The binder covered a largely helical surface of a HEPN domain-containing protein, where aromatic and aliphatic side chains lay among serines, charged residues and a few loop positions. The binder was a nanobody (VHH). All structures and outcomes described here were computed, and none has been checked by experiment.

Target sequence: MNPQAKEWLDQSEYDLDTAKSLYRTRRYIYAIFMCHLAIEKALKALVVEQTDKAPPKTHNLINLIKLGNAVLTDEQTKFVSRLSLAGVVTRYPGELKQAIDEYPRHVTREYLNRTKEVVKCLKHQIG

Starting nanobody: EVQLVESGGGVVQPGGSLRLSCAASGFTLDSDIMSWVRQAPGKGPEWVSSIIDAGDLQLYADSVKGRFTISRDNSKNTLYLQMNSLRPEDTALYYCARDGGFFFFSLFSYSSQGTLVTVSS

Predicted complex (target, then binder):
């Protein structure tokens, strides 16, 4: 495994642990944000492993899936798309209430569980 | 060169409909989050709607749910906003934006001129 790819994976695992802690303290939208970062860093690890180059400075998960030739199920790909779209409501003043209302405990738990599965899948593709 | 060009605005009575278009050139829409954002006179920008994944997933602000529909046609590289049951409070400059889908940051890669929608009696 490329040492830089291992570093991205270690940071991905750290972000996933952070997501779990935020879920337990009922900071659901921030837990989902950390799910995004965990998958982003796992995808960047895959890009590094395949190209032996630094990954692009992007937060676009769909683009990173393509660049890393990530092998995900259709269900996992749809989940990553939903996760990507979840971030939109947090970028505008006055949208926090909508974000809180749309990401209650049970939705956040689903996102956390699916993120764990995606990160595990990507980690196995790196070796 | 990357460009986004909006059209379809105009003056309409309450309860009316308009369809906005956003033609993209210099990039393809299929990998990006595309958004409609509006700005009413004297107010800051307000997010309206976003679309990702070749049109399969959409998200709407609470104020427009059930009235507005975002869509895209990847063969024409064009984003649309169908606005029904228009209200005076929908009066704003509407513009489209290309977005990387990242939390807590207002990261629009491209500015646009927008298209004006006026809803009045």
């Amino acid at each position: 495994m490329n040492p830089q790819a291992k570093e991205w994976l270690d940071q991905s695992e750290y972000d996933l642990d952070t997501a779990k802690s935020l879920y337990r303290t009922r900071r659901y939208i921030y837990a989902i944000f950390m799910c995004h970062l965990a998958i982003e860093k796992a995808l960047k690890a895959l890009v590094v492993e395949q190209t032996d180059k630094a990954p692009p400075k992007t937060h676009n998960l769909i683009n990173l899936i393509k660049l890393g030739n990530a092998v995900l199920t259709d269900e996992q790909t749809k989940f990553v798309s939903r996760l990507s779209l979840a971030g939109v409501v947090t970028r505008y003043p006055g949208e926090l209430k909508q974000a809180i209302d749309e990401y209650p405990r049970h939705v956040t738990r689903e996102y956390l569980n699916r993120t764990k599965e995606v990160v595990k899948c990507l980690k196995h593709q790196i070796g | 060169e990357v460009q986004l060009v909006e059209s379809g605005g105009g003056v309409v009575q309450p309860g009316g409909s308009l369809r906005l278009s956003c033609a993209a050139s210099g990039f393809t829409l299929d990998s990006d989050i595309m958004s409609w954002v509006r700005q009413a006179p004297g107010k800051g920008p307000e997010w309206v709607s976003s679309i990702i994944d070749a049109g399969d997933l959409q998200l709407y602000a609470d104020s427009v749910k059930g009235r507005f529909t975002i869509s895209r046609d990847n063969s024409k590289n064009t984003l649309y906003l169908q606005m029904n049951s228009l209200r005076p409070e929908d009066t704003a400059l509407y513009y489209c934006a290309r977005d990387g889908g990242f939390f807590f940051f207002s990261l629009f890669s491209y500015s646009s001129q927008g298209t004006l929608v006026t809803v009045s009696s």

In the starting model, binder F102, F103 and F104 gathered around target F33, while binder I33, W47, S50 and I52 covered the stretch from target S84 to Y92. Salt bridges joined binder D99 to target R91 and binder K65 to target E102. Each design was made from, and compared with, the best one so far, called the reference.

I33L/F102L/F108L was expected to weaken binding greatly. In the reference, binder I33 lay against target S84, L85 and V88, binder F102 against target F33, L37 and H59, and binder F108 against target Y92. Leucine kept these positions hydrophobic but changed their shape. No reliable complex was obtained, and the loss could not be assigned to one substitution.

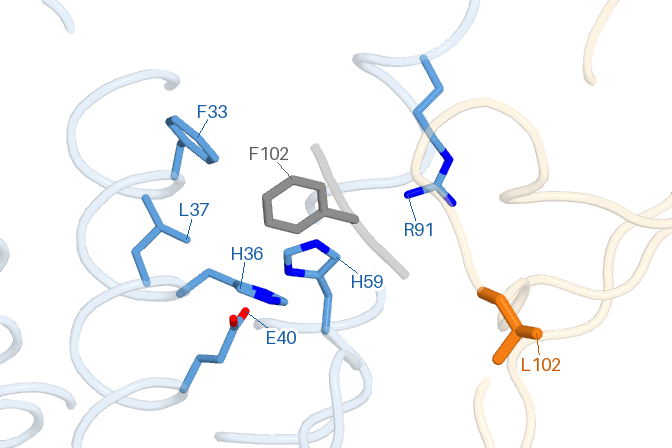
F102L overlaid on the reference pose near target F33, L37 and H59, with the old side chain gray, the new one orange and target residues blue. Only one of the repeated predictions is pictured each time, with dashes for its possible hydrogen bonds; a bond that most other predictions lack is treated as absent in the text.

With S31N/Q58M/G101T, predicted affinity decreased. Binder N31 kept the backbone hydrogen bond to target N60 but exchanged the serine's bond to target K66 for packing against N63. Binder M58, like the glutamine, only grazed target L85, and binder T101 gained a backbone bond to target R91. The lost lysine bond may have mattered, but it was not tested alone.

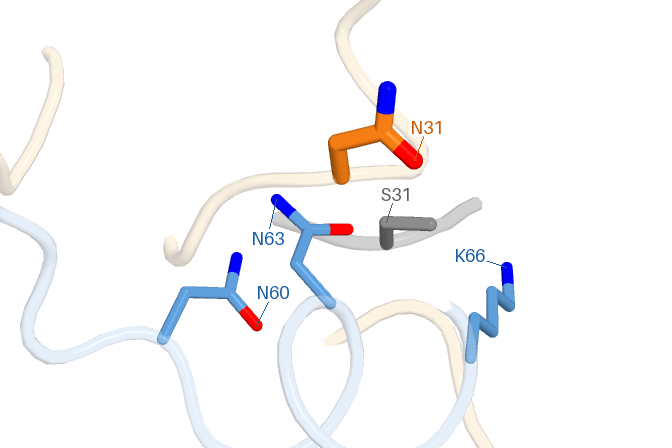
S31N beside target N60, N63 and K66.

G100P appeared to leave modelled affinity far lower. Binder G100 had only brushed target H59 and N60, so lost contacts hardly explained why the variant found no convincing pose. Proline restricts the backbone where glycine frees it, and it may have distorted the loop carrying the binder's phenylalanines.

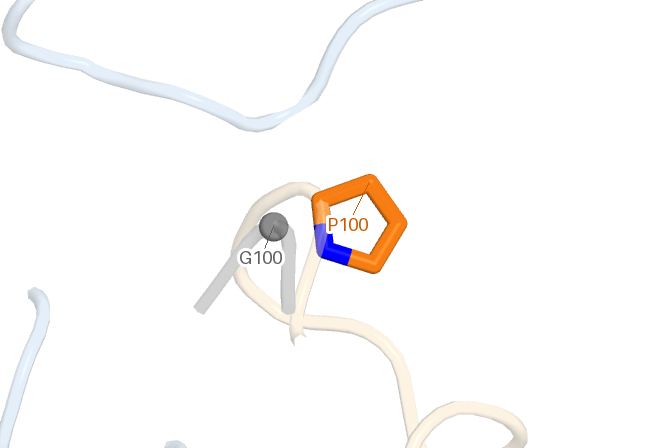
G100P in the binder, with no target residue close enough to be drawn.

S50F sharply weakened predicted affinity. The small binder serine had rested against target V88, and the variant could not be placed with confidence. Although a valine is a suitable partner for a hydrophobic group, there was probably no room here for a phenyl ring.

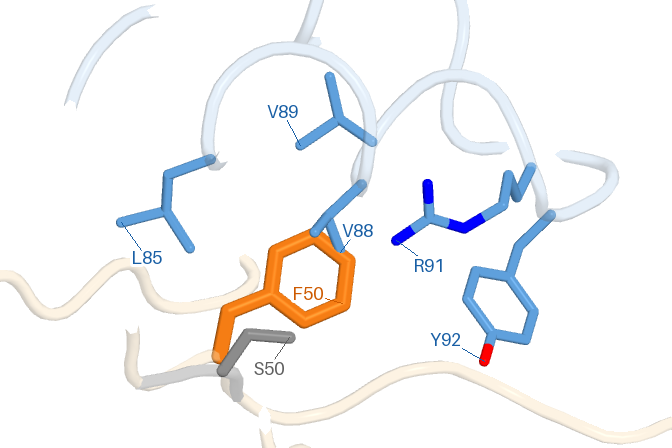
S50F overlaid on the reference pose near target L85, V88 and Y92.

The computed verdict on A54F/L57S/S106N was improved binding, and this design became the reference. Binder A54 had made no lasting contact, whereas F54 lay against target I62, I65 and T77 and formed a backbone hydrogen bond to S81. Binder S57 stayed against target S81 but lost R82, and binder N106 added packing on target R91 while keeping the bond to its backbone. Covering a new hydrophobic patch was a plausible source of the gain, although the three effects were not separated.

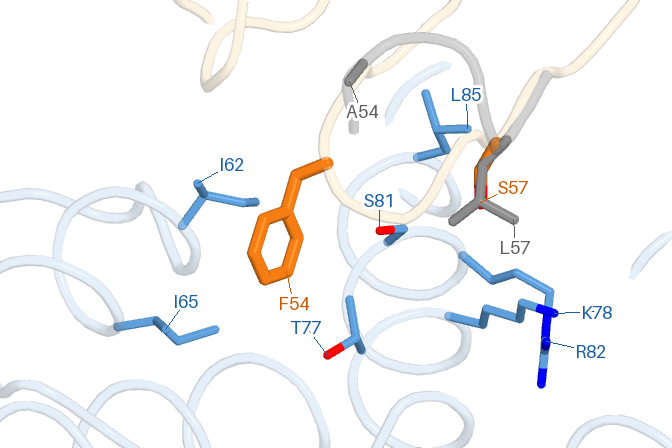
A54F and L57S near target I62, I65, T77 and S81, with the old binder overlaid on the new pose.

With I33F, the modelled binder held the target less firmly. The isoleucine had touched both target L85 and V88, but the ring reached only L85. Elsewhere, binder L59 picked up target V88 and binder S31 lost target I62. A compact, branched side chain seemed to fit this helix better.

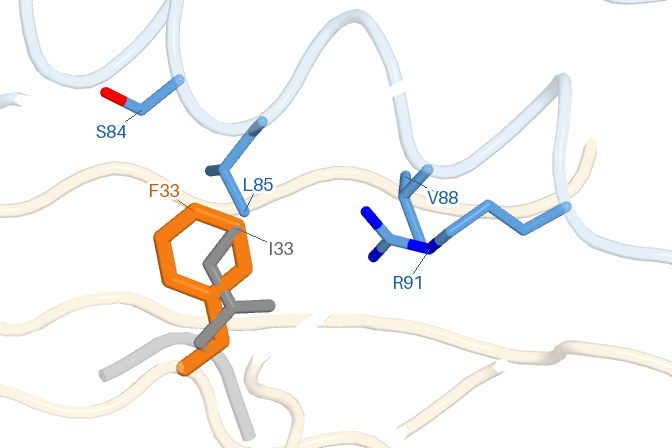
I33F beside target S84, L85 and V88.

F102R was expected to weaken binding. Binder F102 had nestled among target F33, H36, L37 and H59, while the arginine engaged only H59, through packing and a hydrogen bond. The new polar bond apparently did not repay the loss of a ring buried among aromatic and aliphatic neighbours.

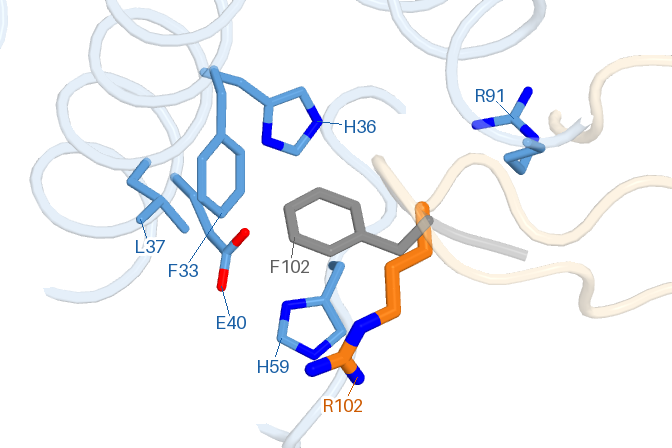
F102R among target F33, H36, L37 and H59.

In the case of F105E, predicted affinity increased, and the substitution was carried forward. Binder F105 had scarcely met target R91, and E105 only skirted target T90 and R91, so direct contacts did not explain the result. A negative charge near the arginine may have helped, as may the removal of a little-used hydrophobic ring. Farther away, binder W47 replaced binder D62 against target Q98, and binder L59 reached target E102.

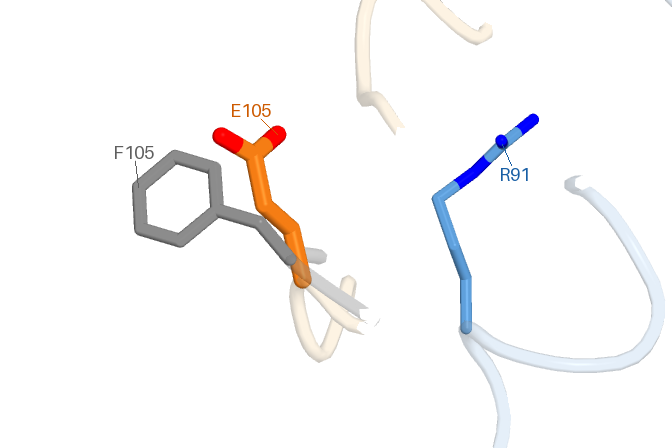
F105E near target R91.

S35R/S57D/F102L seemed to leave computed affinity much lower, and gave no dependable pose. Binder S35 had lain at the fringe of target Y92, binder S57 had hydrogen-bonded to target S81, and binder F102 had filled the site beside target F33 and H36. Either new charge could have been hard to accommodate. F102L had now appeared in two heavy predicted losses, though never alone.

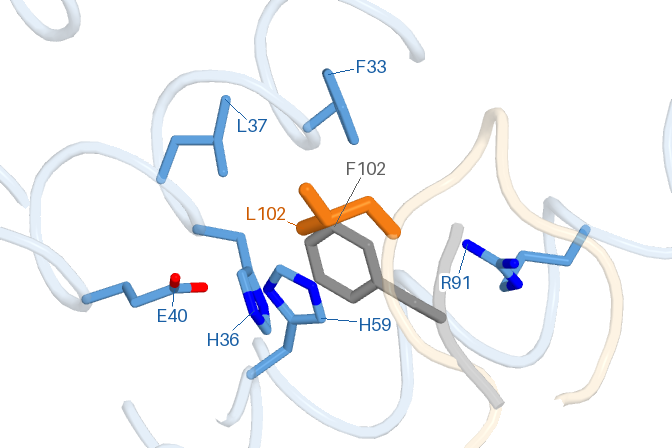
F102L near target F33, H36, L37 and H59.

F54M/D56N/F103L greatly weakened predicted affinity. It removed the binder ring lying on target I62, I65 and T77 and the one lying on target I32, F33, H36, A86 and G87. Binder D56 had made a backbone hydrogen bond with target K78. Lost aromatic packing was a reasonable suspect, but there was no trustworthy complex in which to examine it.

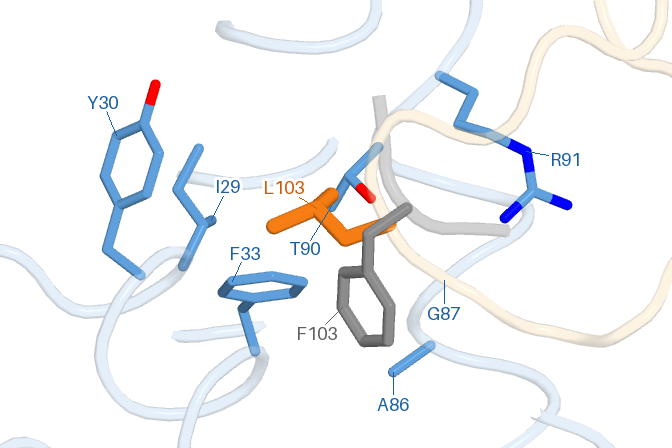
F103L near target F33, A86, G87 and T90.

For G55L/G101Q/F103V, the computed verdict was severely reduced binding, again without a credible pose. Binder G55 had made only glancing contact with target T77, K78 and S81, as had binder G101 with target R91. Larger residues may have crowded or strained these loops, and valine was probably too short to replace the ring of binder F103. These causes could not be told apart.

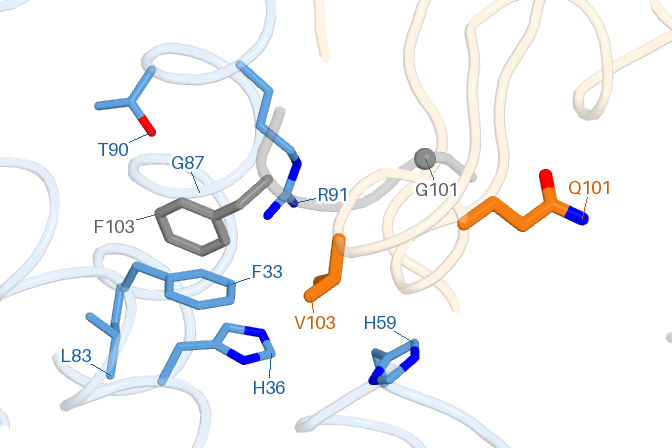
F103V and G101Q near target F33, H36, G87 and R91.

With I52D, the binder was predicted to hold the target more firmly, and this became the reference. The aspartate kept the isoleucine's contacts with target S81 and L85 but gave up I62. Neighbouring binder D53 took over target I62 and gained hydrogen bonds to target S81, while binder S57 lost its own bond to that serine. Binder I33 also lost target V88, and binder F54 lost target I65. The benefit seemed indirect, with a less bulky, polar residue letting the loop settle around the target serine.

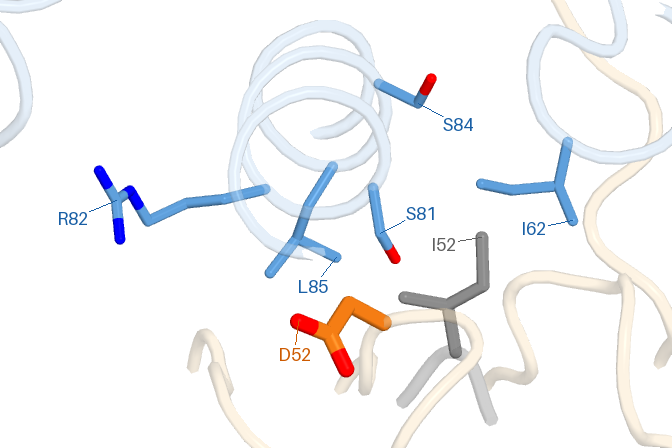
I52D beside target I62, S81 and L85.

F108Y was expected to leave binding about as it was, and the reference stood. Binder F108 had rested on target Y92, which the tyrosine hardly reached. That ring contact therefore seemed to contribute little.

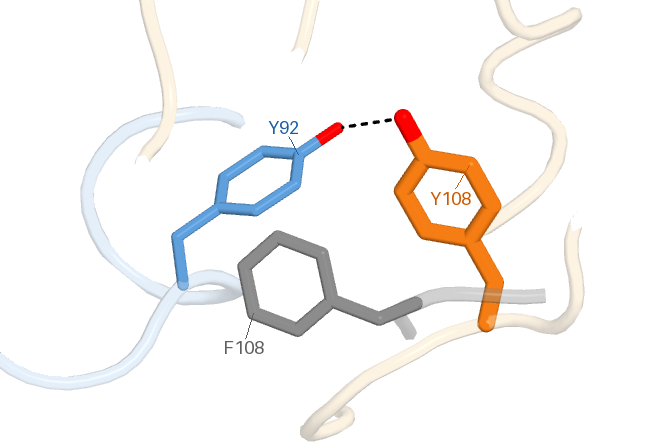
F108Y beside target Y92.

Under S31D/D52N/D53P, predicted affinity stayed roughly level, and the design was not kept. Binder D31 formed a salt bridge with target K66, and binder N52 and the backbone of binder F54 gained hydrogen bonds to target S81. Binder P53, however, lost the aspartate's bonds to that serine, and binder D56 lost a salt bridge with target K78. The gains and losses may have cancelled.

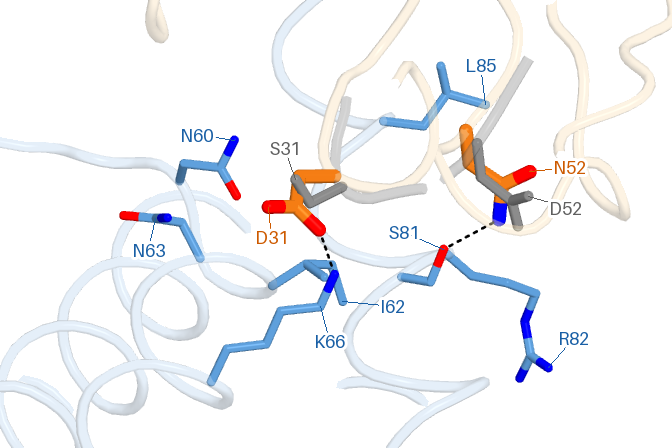
S31D and D52N with target N60, K66, S81 and L85.

F108H appeared to leave modelled affinity where it was, and was not adopted. The histidine gave up the packing on target Y92 and merely brushed target P93, further suggesting that this binder position bore little of the load.

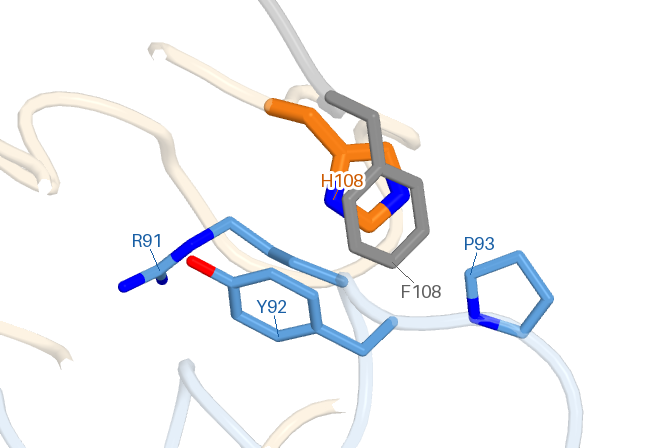
F108H near target R91, Y92 and P93.

D52N/G101W/F102M weakened predicted affinity by a wide margin. Binder W101 spread over target F33, H36, H59 and R91, taking much of the site held by binder F102, while M102 made no stable contact. Binder N52 bonded to target S81, but binder D53 lost its backbone bond there and binder F54 left target I62. Since D52N had been tolerated in other company, the changes at 101 and 102 were the likelier cause.

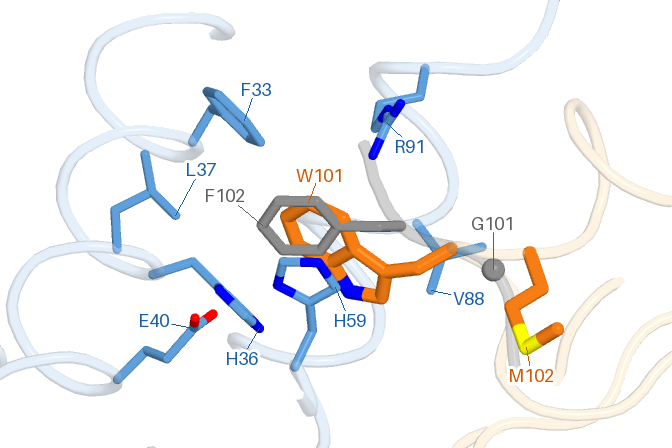
G101W and F102M among target F33, H36, H59 and R91.

The computed verdict on D53H/F103H/F108Y was improved binding, and all three were carried forward. Binder H53 preserved the contacts with target I62 and S81, and binder D52 gained a hydrogen bond to that serine. Binder H103 lay against target H59 and made a backbone bond to R91, while binder F102 shifted from target L37 and H59 toward I32 and A86, where binder F103 had been. Binder Y108 scarcely touched target Y92. As F108Y alone had been neutral, one or both histidines probably helped, perhaps by leaving a single phenylalanine in the hydrophobic site with a polar ring beside it.

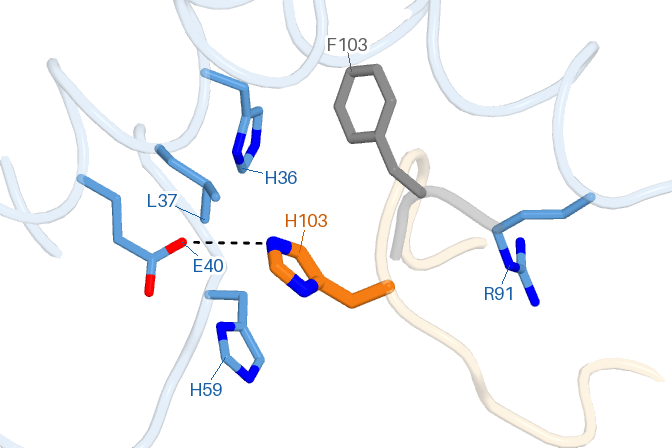
F103H near target H36, H59 and R91, with the old binder overlaid on the new pose.

With S31D, the modelled binder held the target about as firmly, and the reference was retained. The aspartate kept the backbone bond to target N60 and added packing on target N63 and a salt bridge with K66. Such a bridge, if exposed, may earn little more than it costs to strip water from the charges.

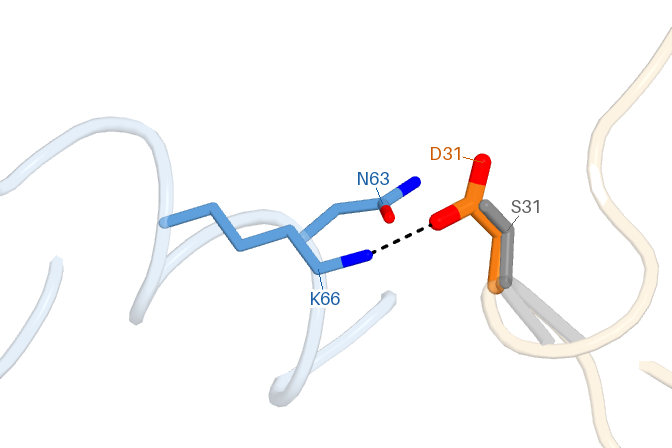
S31D beside target N63 and K66.

The best design combined I52D/D53H/A54F/L57S/F103H/F105E/S106N/F108Y. It was predicted to bind far better than the starting nanobody, through a confidently modelled interface.

Final nanobody: EVQLVESGGGVVQPGGSLRLSCAASGFTLDSDIMSWVRQAPGKGPEWVSSIDHFGDSQLYADSVKGRFTISRDNSKNTLYLQMNSLRPEDTALYYCARDGGFHFENLYSYSSQGTLVTVSS

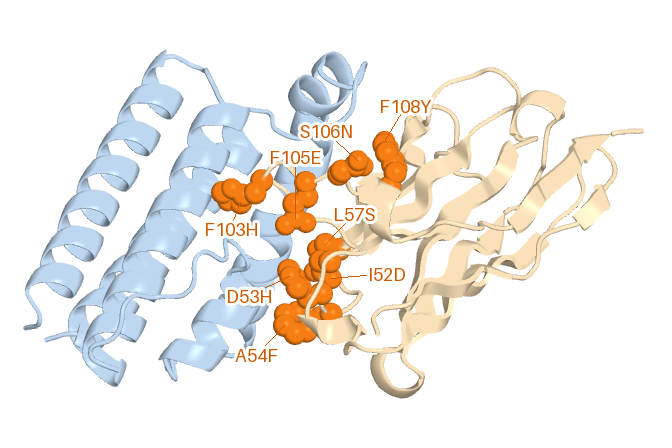
The final complex, with the target pale blue, the binder pale orange and the side chains that differ from the start as orange spheres.

The predictions favored a binder with a phenylalanine at 102 against target I32, F33, H36 and A86, a histidine at 103 beside target H59, and an aromatic ring at 54 over target I62 and T77, although the last two arrived only in combinations. They also favored polar residues at binder 52 and 53 that could hydrogen-bond to target S81, and glutamate over phenylalanine at binder 105. Along target L85 and V88, the binder did best with a branched I33 and a small S50 beside W47, and its salt bridges to target R91 and E102 remained in the final model. Binder 108 tolerated other rings, and an added salt bridge from binder 31 brought no predicted gain. The changes to avoid in the binder were bulky rings at 33 or 50, proline at 100 and arginine at 102, and every combination that placed an aliphatic side chain at 102 or 103 was also predicted to bind much more weakly.